The target was a BrnT family toxin from the Rhizobium/Agrobacterium group, or possibly one domain of it: MKITFDETKRAKTLRERQLDMAHLTIDFFEHATVFEARDDRFMAIGEFDGLAVTVIFKFLGTEAISVISFRRASRKERTWI

The starting design was an 85-residue minibinder: SIIEEILEAVLKENGFDPNNPARQAYKQEMRRILAEFSEEDAKRALRYMKSIMKNVPKEGSSAAPYRYAFYIAVGKVRLEIAEQQ

Predicted structure:
């Protein structure tokens, strides 16, 4: 399974939040707490580099994950870690 | 088949209702995908699926835990196969 993203959004997220989508791996998704969101999206809440983070994503079949958003977890979201 | 028996057990353990038509469609998709793998690799995917489902909250949609766990499990097995090549 490949982890894919929009390169312009990756650059913006890295610049503004110091989080790099390209460093996400399947291990993060395997161990995250996951909720279903609207429009076939999912929200994965977990630990990344010692930080509490939230990843919004969708599946592209069984072959890839498309990362839509990568940010620090809110105080409420952190309760799931 | 042994793969079918394992898949049924994993789904049943986690409250999958076989009489719901929407859930039957997901189950058929899972069977189709698992048929692409060797028996050994399909068993490994189902072990990963079972493990991943332990950590997924049962709130919200009843189908989401199964789809998420299955897709991550299969994705992990595909990565492992590619690394062996």
């Amino acid at each position: 399974m490949k982890i894919t993203f929009d390169e312009t959004k990756r650059a913006k997220t890295l610049r503004e939040r110091q989080l790099d989508m390209a460093h996400l791996t399947i291990d993060f998704f395997e161990h995250a707490t996951v909720f279903e969101a609207r429009d076939d999206r999912f929200m994965a809440i977990g630990e990344f580099d010692g930080l509490a983070v939230t990843v919004i994503f969708k599946f592209l079949g069984t072959e890839a994950i498309s990362v839509i958003s990568f940010r620090r977890a809110s105080r409420k979201e952190r309760t799931w870690i | 088949s042994i793969i079918e028996e394992i898949l049924e057990a994993v789904l049943k353990e986690n409250g999958f209702d076989p009489n719901n038509p929407a859930r039957q469609a997901y189950k058929q998709e899972m069977r189709r995908i698992l048929a692409e793998f060797s028996e050994e690799d399909a068993k490994r995917a189902l072990r990963y699926m079972k493990s991943i489902m332990k950590n997924v909250p049962k709130e919200g949609s009843s189908a989401a835990p199964y789809r998420y766990a299955f897709y991550i499990a299969v994705g992990k097995v595909r990565l492992e196969i590619a690394e062996q090549q």

The site on the target combined a helical stretch bearing Ile26, Asp27, Phe29 and Glu30, strands presenting Val34, Phe35, Glu36, Phe42, Phe57 and Phe59, and a loop carrying Thr62. The starting binder, which served as the first lead, met this surface mainly through its fourth helix. All structures and binding effects described here were computed rather than measured.

For this binder, p.Ala64Gly/p.Tyr71Val/p.Leu79Ala was predicted to hinder binding. All three changes shortened side chains in helix 4. Gly64 only grazed the target's Glu36 and Phe42, and Ala79 no longer reached the target's Ile26, although Val71 still met its Phe59 and Thr62. Lost packing was a plausible cause, but no single change could be blamed, and the lead stood.

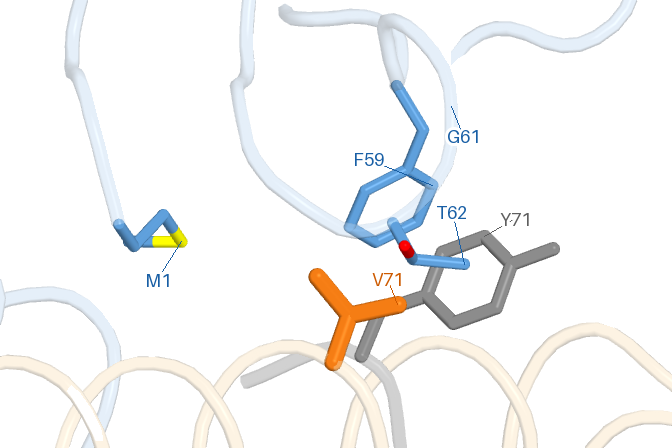
The p.Tyr71Val change near the target's Phe59 and Thr62, with the old side chain gray, the new one orange and target residues blue. Only one of the repeated predictions is pictured each time, with dashes for its possible hydrogen bonds; the text counts only contacts that most of the models share.

With p.Ala45Val/p.Pro57Phe/p.Leu79Glu, predicted binding came out stronger than for the current lead. In the binder's loop, Pro57 had rested on the target's Thr33 and Phe35. Its replacement met Phe35 and Trp80 and, like binder Asn55, formed a backbone hydrogen bond with target Val34. Proline lacks an amide hydrogen, so removing it may have eased pairing with that strand. Glu79 kept the contact with target Ile26, Val45 stayed off the interface, and binder Lys76 gained a salt bridge to target Asp27. The credit could not be divided, and all three changes were carried forward.

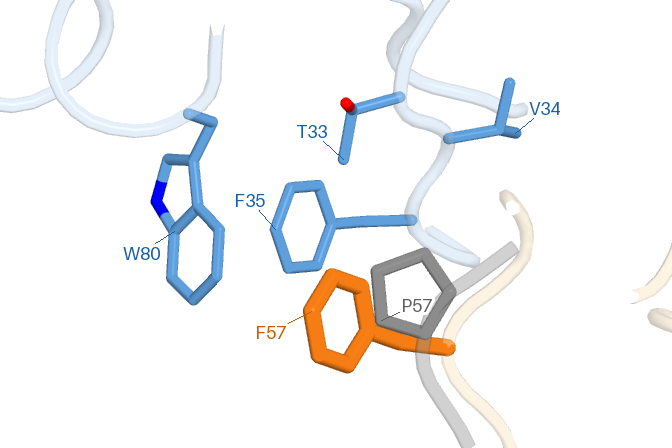
The p.Pro57Phe change beside the target's Thr33, Val34, Phe35 and Trp80.

Relative to the current lead, p.Ile52Asn/p.Phe57Tyr/p.Arg78Gly was predicted to strongly disfavor complex formation. Asn52, in helix 3, hardly reached the target's Glu30, on which isoleucine had rested. Tyr57 kept the aromatic contacts but lost the backbone bond to target Val34. Gly78 gave up arginine's hydrogen bonds to target Thr62 and its salt bridge to Glu63. Any of these losses could have mattered, and the variant was dropped.

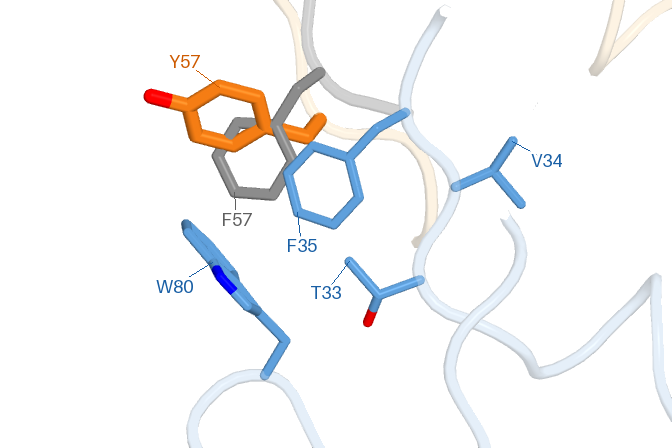
The p.Phe57Tyr change beside the target's Val34, Phe35 and Trp80.

Carrying p.Ile72Trp, the binder formed a modelled interaction far weaker than that of the current lead. Ile72, in helix 4, had nestled among the target's Ile26, Phe29, Glu30 and Phe59. Tryptophan kept these partners, added Met1 and Ile65, and hydrogen-bonded to Glu30. However, both backbone bonds to target Val34 disappeared, as did the contact of binder Ile52 with Glu30. The bulky indole may have pried the neighboring interface apart, and isoleucine was retained.

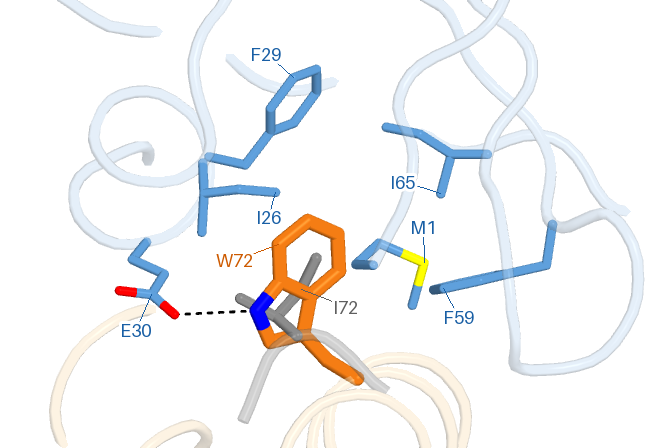
The p.Ile72Trp change among the target's Ile26, Phe29, Glu30 and Phe59.

For p.Tyr71Trp, the computed call was much worse. Tyrosine had lain against the target's Phe59, Gly61 and Thr62, and tryptophan exchanged Gly61 for Met1. Nearby, binder Ile72 lost target Phe59, and binder Arg78 lost a hydrogen bond to Thr62. Together with the earlier valine variant, this suggested that tyrosine's particular shape suited the spot, and it stayed.

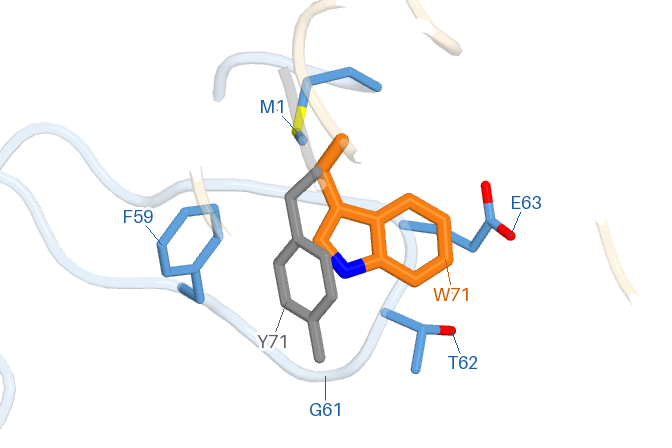
The p.Tyr71Trp change near the target's Met1, Phe59, Gly61 and Thr62.

For binding to the target, p.Ala64Tyr/p.Tyr68Val/p.Arg78Tyr was predicted to be very harmful. Binder Tyr68 had touched the target's Val34, Phe42, Phe57 and Phe59 while hydrogen-bonding to the backbone of Phe29. Valine, shorter and without a hydroxyl, lost that bond and the Phe57 contact. Tyr64 lost target Phe42, and Tyr78 made none of arginine's polar links. With three positions disturbed, the cause remained unresolved, and none of the changes was kept.

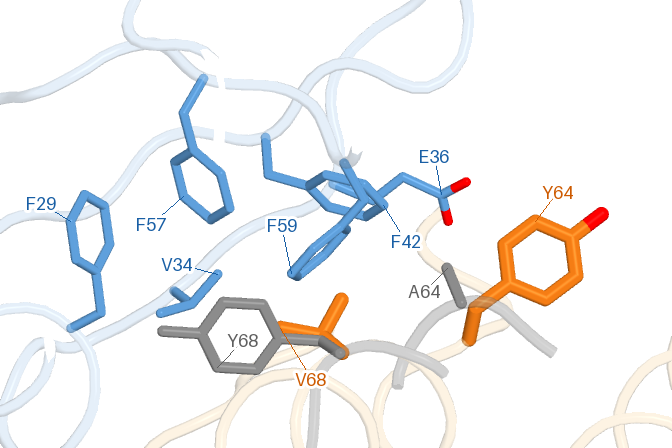
The p.Tyr68Val and p.Ala64Tyr changes facing the target's Phe29, Val34, Glu36, Phe42, Phe57 and Phe59.

In this binder, p.Asn55Ala/p.Tyr71Arg/p.Arg78Met was expected to hinder binding severely. No reliable pose emerged, so the new contacts could not be read. In the current lead, Asn55 had bonded to the backbone of the target's Glu30 and Val34, Tyr71 had covered target Phe59, and Arg78 had held the Thr62 loop. Removing two polar side chains while placing a charge by a phenyl ring may have been too much, and the lead was unchanged.

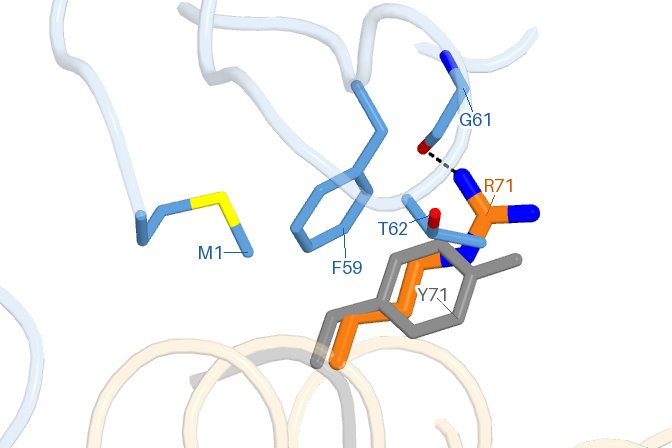
The p.Tyr71Arg change near the target's Phe59, Gly61 and Thr62.

With p.Ile52Lys, predicted binding came out far weaker than for the current lead. Ile52 had leaned on the target's Glu30, so a lysine could in principle have formed a salt bridge, yet the complex could not be modelled with confidence. As asparagine had also appeared here in a poor variant, the position seemed to need nonpolar bulk, perhaps partly to support the binder's own fold. Isoleucine remained.

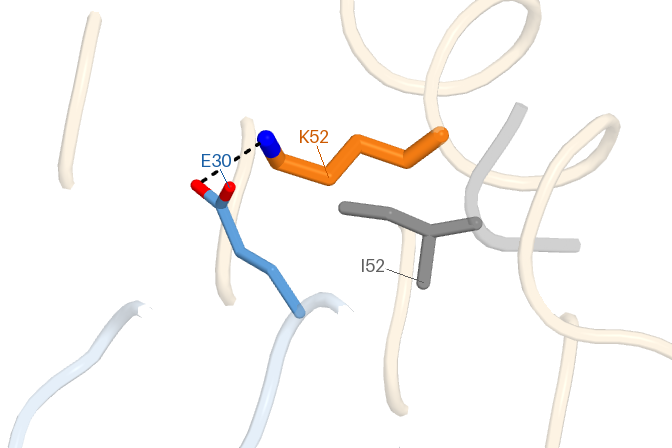
The p.Ile52Lys change beside the target's Glu30.

Compared with the current lead, p.Tyr68Arg seemed in the model to disfavor complex formation sharply. The binder adopted a different pose, in which Arg68 had no lasting contact with the target. Tyrosine's ring had suited the cluster of target phenylalanines and Val34, where a charged group would probably be costly to bury. The change was discarded.

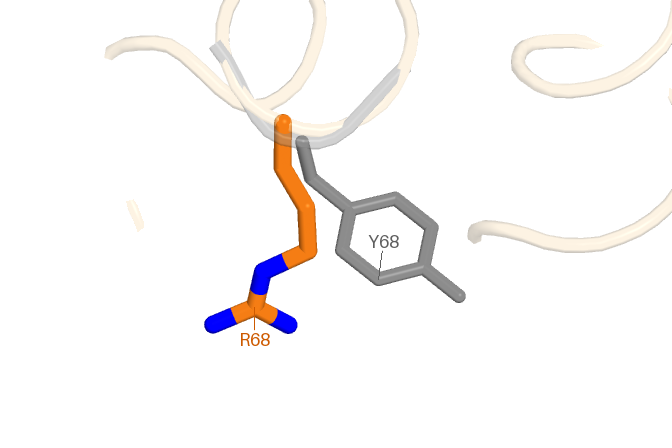
The p.Tyr68Arg change, with the old binder laid onto the new pose and no target residue near enough to draw.

Bearing p.Tyr68Ile/p.Lys76Arg/p.Arg78Tyr, the binder had a much weaker predicted interaction than the current lead, and no trustworthy pose was found. Isoleucine could not supply Tyr68's hydrogen bond to the target's Phe29, and Tyr78 lacked the charge that had paired with target Glu63. Arg76 preserved the charge that had faced target Asp27 and Glu30, but its own effect could not be separated. The set was rejected.

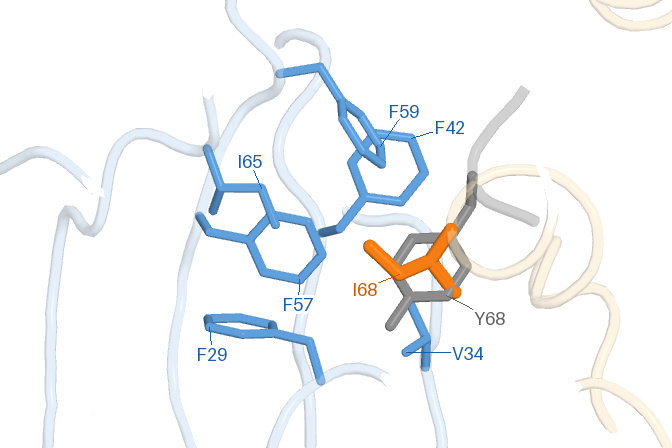
The p.Tyr68Ile change facing the target's Phe29, Val34, Phe42, Phe57 and Phe59.

On its own, p.Ala64Tyr drew a computed call of much worse. Alanine had fitted against the target's Glu36 and Phe42, whereas tyrosine met only Glu36. The binder's Asn55 and Phe57 both lost their backbone bonds to target Val34. A large ring at this close approach probably pushed the adjoining loop off the strand, so alanine was kept.

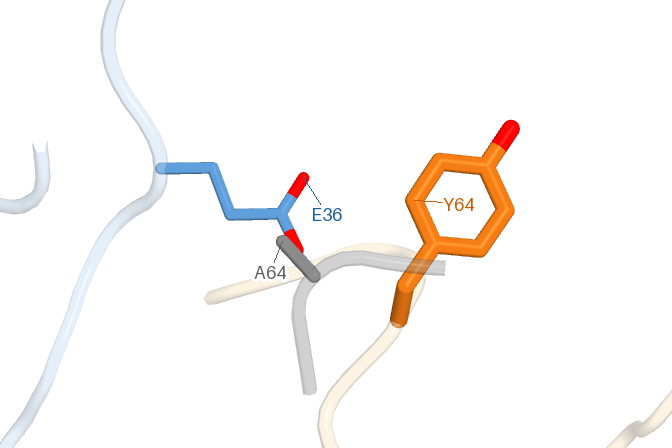
The p.Ala64Tyr change near the target's Glu36, with the old binder laid onto the new pose.

For binding to the target, p.Arg23Gln was predicted to be beneficial. Neither residue at this helix 2 position made a lasting target contact, though binder Tyr48 now settled against the target's Glu30. Any effect of removing the charge was presumably indirect. This variant became the current lead.

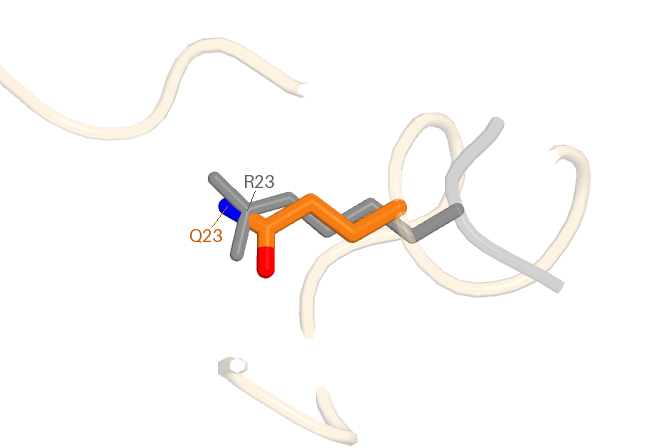
The p.Arg23Gln change, with no target residue near enough to draw.

For the binder, p.Tyr26Met was expected to help binding. This position also lay in helix 2, and neither the tyrosine nor the more flexible methionine held a steady contact with the target. The contacts did not explain the gain, but the change was carried forward.

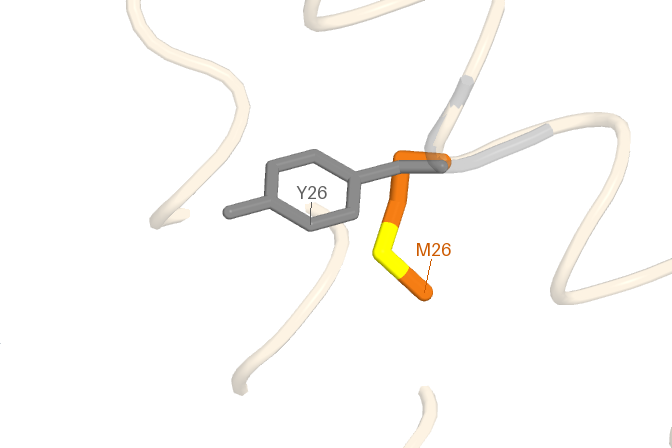
The p.Tyr26Met change, with no target residue close enough to show.

With p.Val56Gly/p.Phe57Gln/p.Glu79Gln, computed binding came out far weaker than for the current lead. The binder's Val56 and Phe57 had rested on the target's Val34 and Phe35, but their replacements lost hold of the target. Both backbone bonds to Val34 vanished, along with the hydrogen bond from binder Ser62 to target Glu36, and Gln79 only brushed target Ile26. A more flexible, more polar loop had probably peeled away, although no change was isolated. The lead stood.

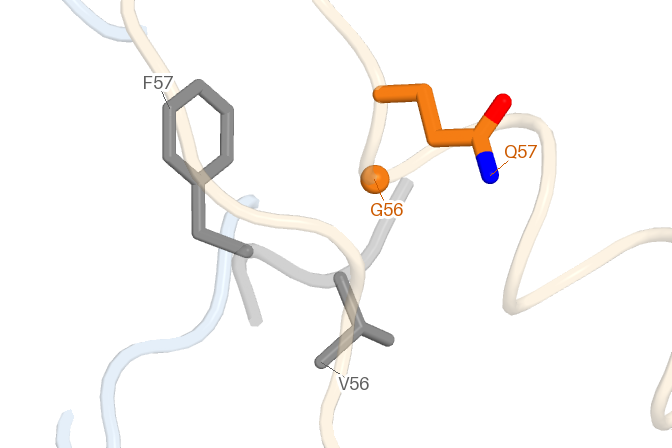
The p.Phe57Gln and p.Val56Gly changes, with the old binder laid onto the new pose and no target residue near enough to draw.

Relative to the current lead, p.Phe57Ile was predicted to leave complex formation essentially unaffected. Isoleucine preserved the backbone bond to the target's Val34 and the contact with Phe35, and also touched Thr33 and Trp80. An aromatic ring thus seemed unnecessary if a nonpolar residue maintained the strand pairing. With no clear gain, phenylalanine stayed.

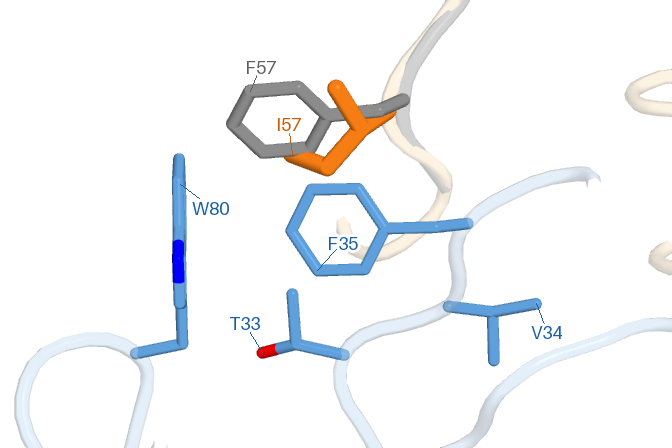
The p.Phe57Ile change beside the target's Thr33, Val34, Phe35 and Trp80.

Carrying p.Lys76Tyr, the binder formed a modelled interaction far weaker than that of the current lead. Tyrosine still lay against the target's Ile26 and Glu30, but lysine's salt bridges to Asp27 and Glu30 were gone. Packing apparently could not replace a positive charge at this acidic patch, and lysine was retained.

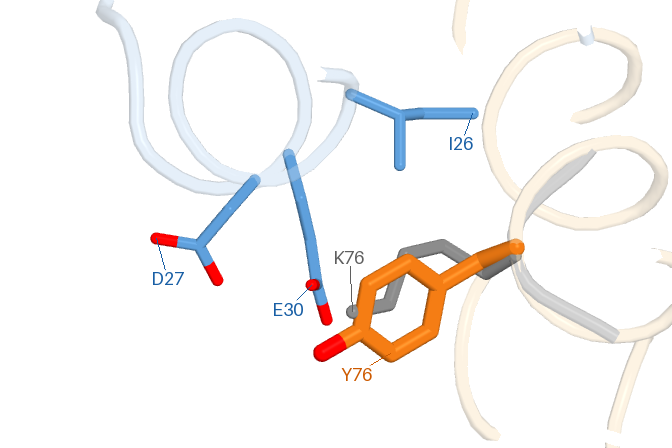
The p.Lys76Tyr change facing the target's Ile26, Asp27 and Glu30.

The best design overall carried p.Arg23Gln/p.Tyr26Met/p.Ala45Val/p.Pro57Phe/p.Leu79Glu, had a confidently modelled interface, and was predicted to bind far better than the starting design: SIIEEILEAVLKENGFDPNNPAQQAMKQEMRRILAEFSEEDAKRVLRYMKSIMKNVFKEGSSAAPYRYAFYIAVGKVREEIAEQQ

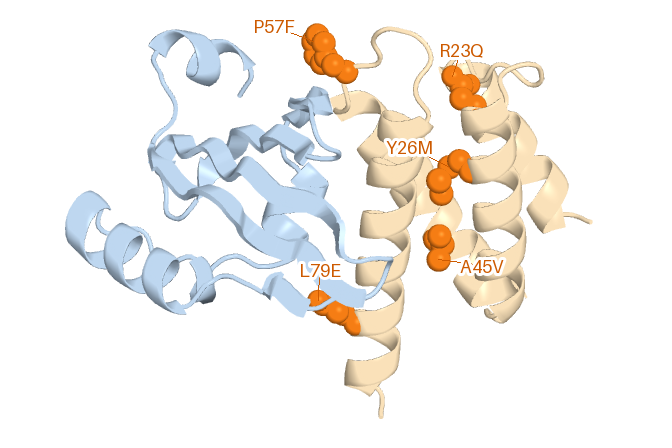
The whole final complex, with the target pale blue, the binder pale orange and the side chains that differ from the start as orange spheres.

For this target, the predictions favored a closely fitted helix. It carried Tyr68 against the target's phenylalanine cluster and bonded to the Phe29 backbone, Tyr71 and Ile72 around target Phe59, a small Ala64 by target Phe42, and a positive Lys76 facing target Asp27 and Glu30. Binder Arg78, bonded to target Thr62, also looked worth keeping, though it was never changed alone. Beside the helix, the models preferred a nonpolar Ile52 and backbone pairing of binder residues 55 and 57 with target Val34, with phenylalanine or isoleucine at 57. They disfavored bulkier rings at binder positions 64, 71 and 72, a charge at 52 or 68, and loss of the charge at 76. Extra contacts brought no predicted benefit when the strand pairing was lost along the way.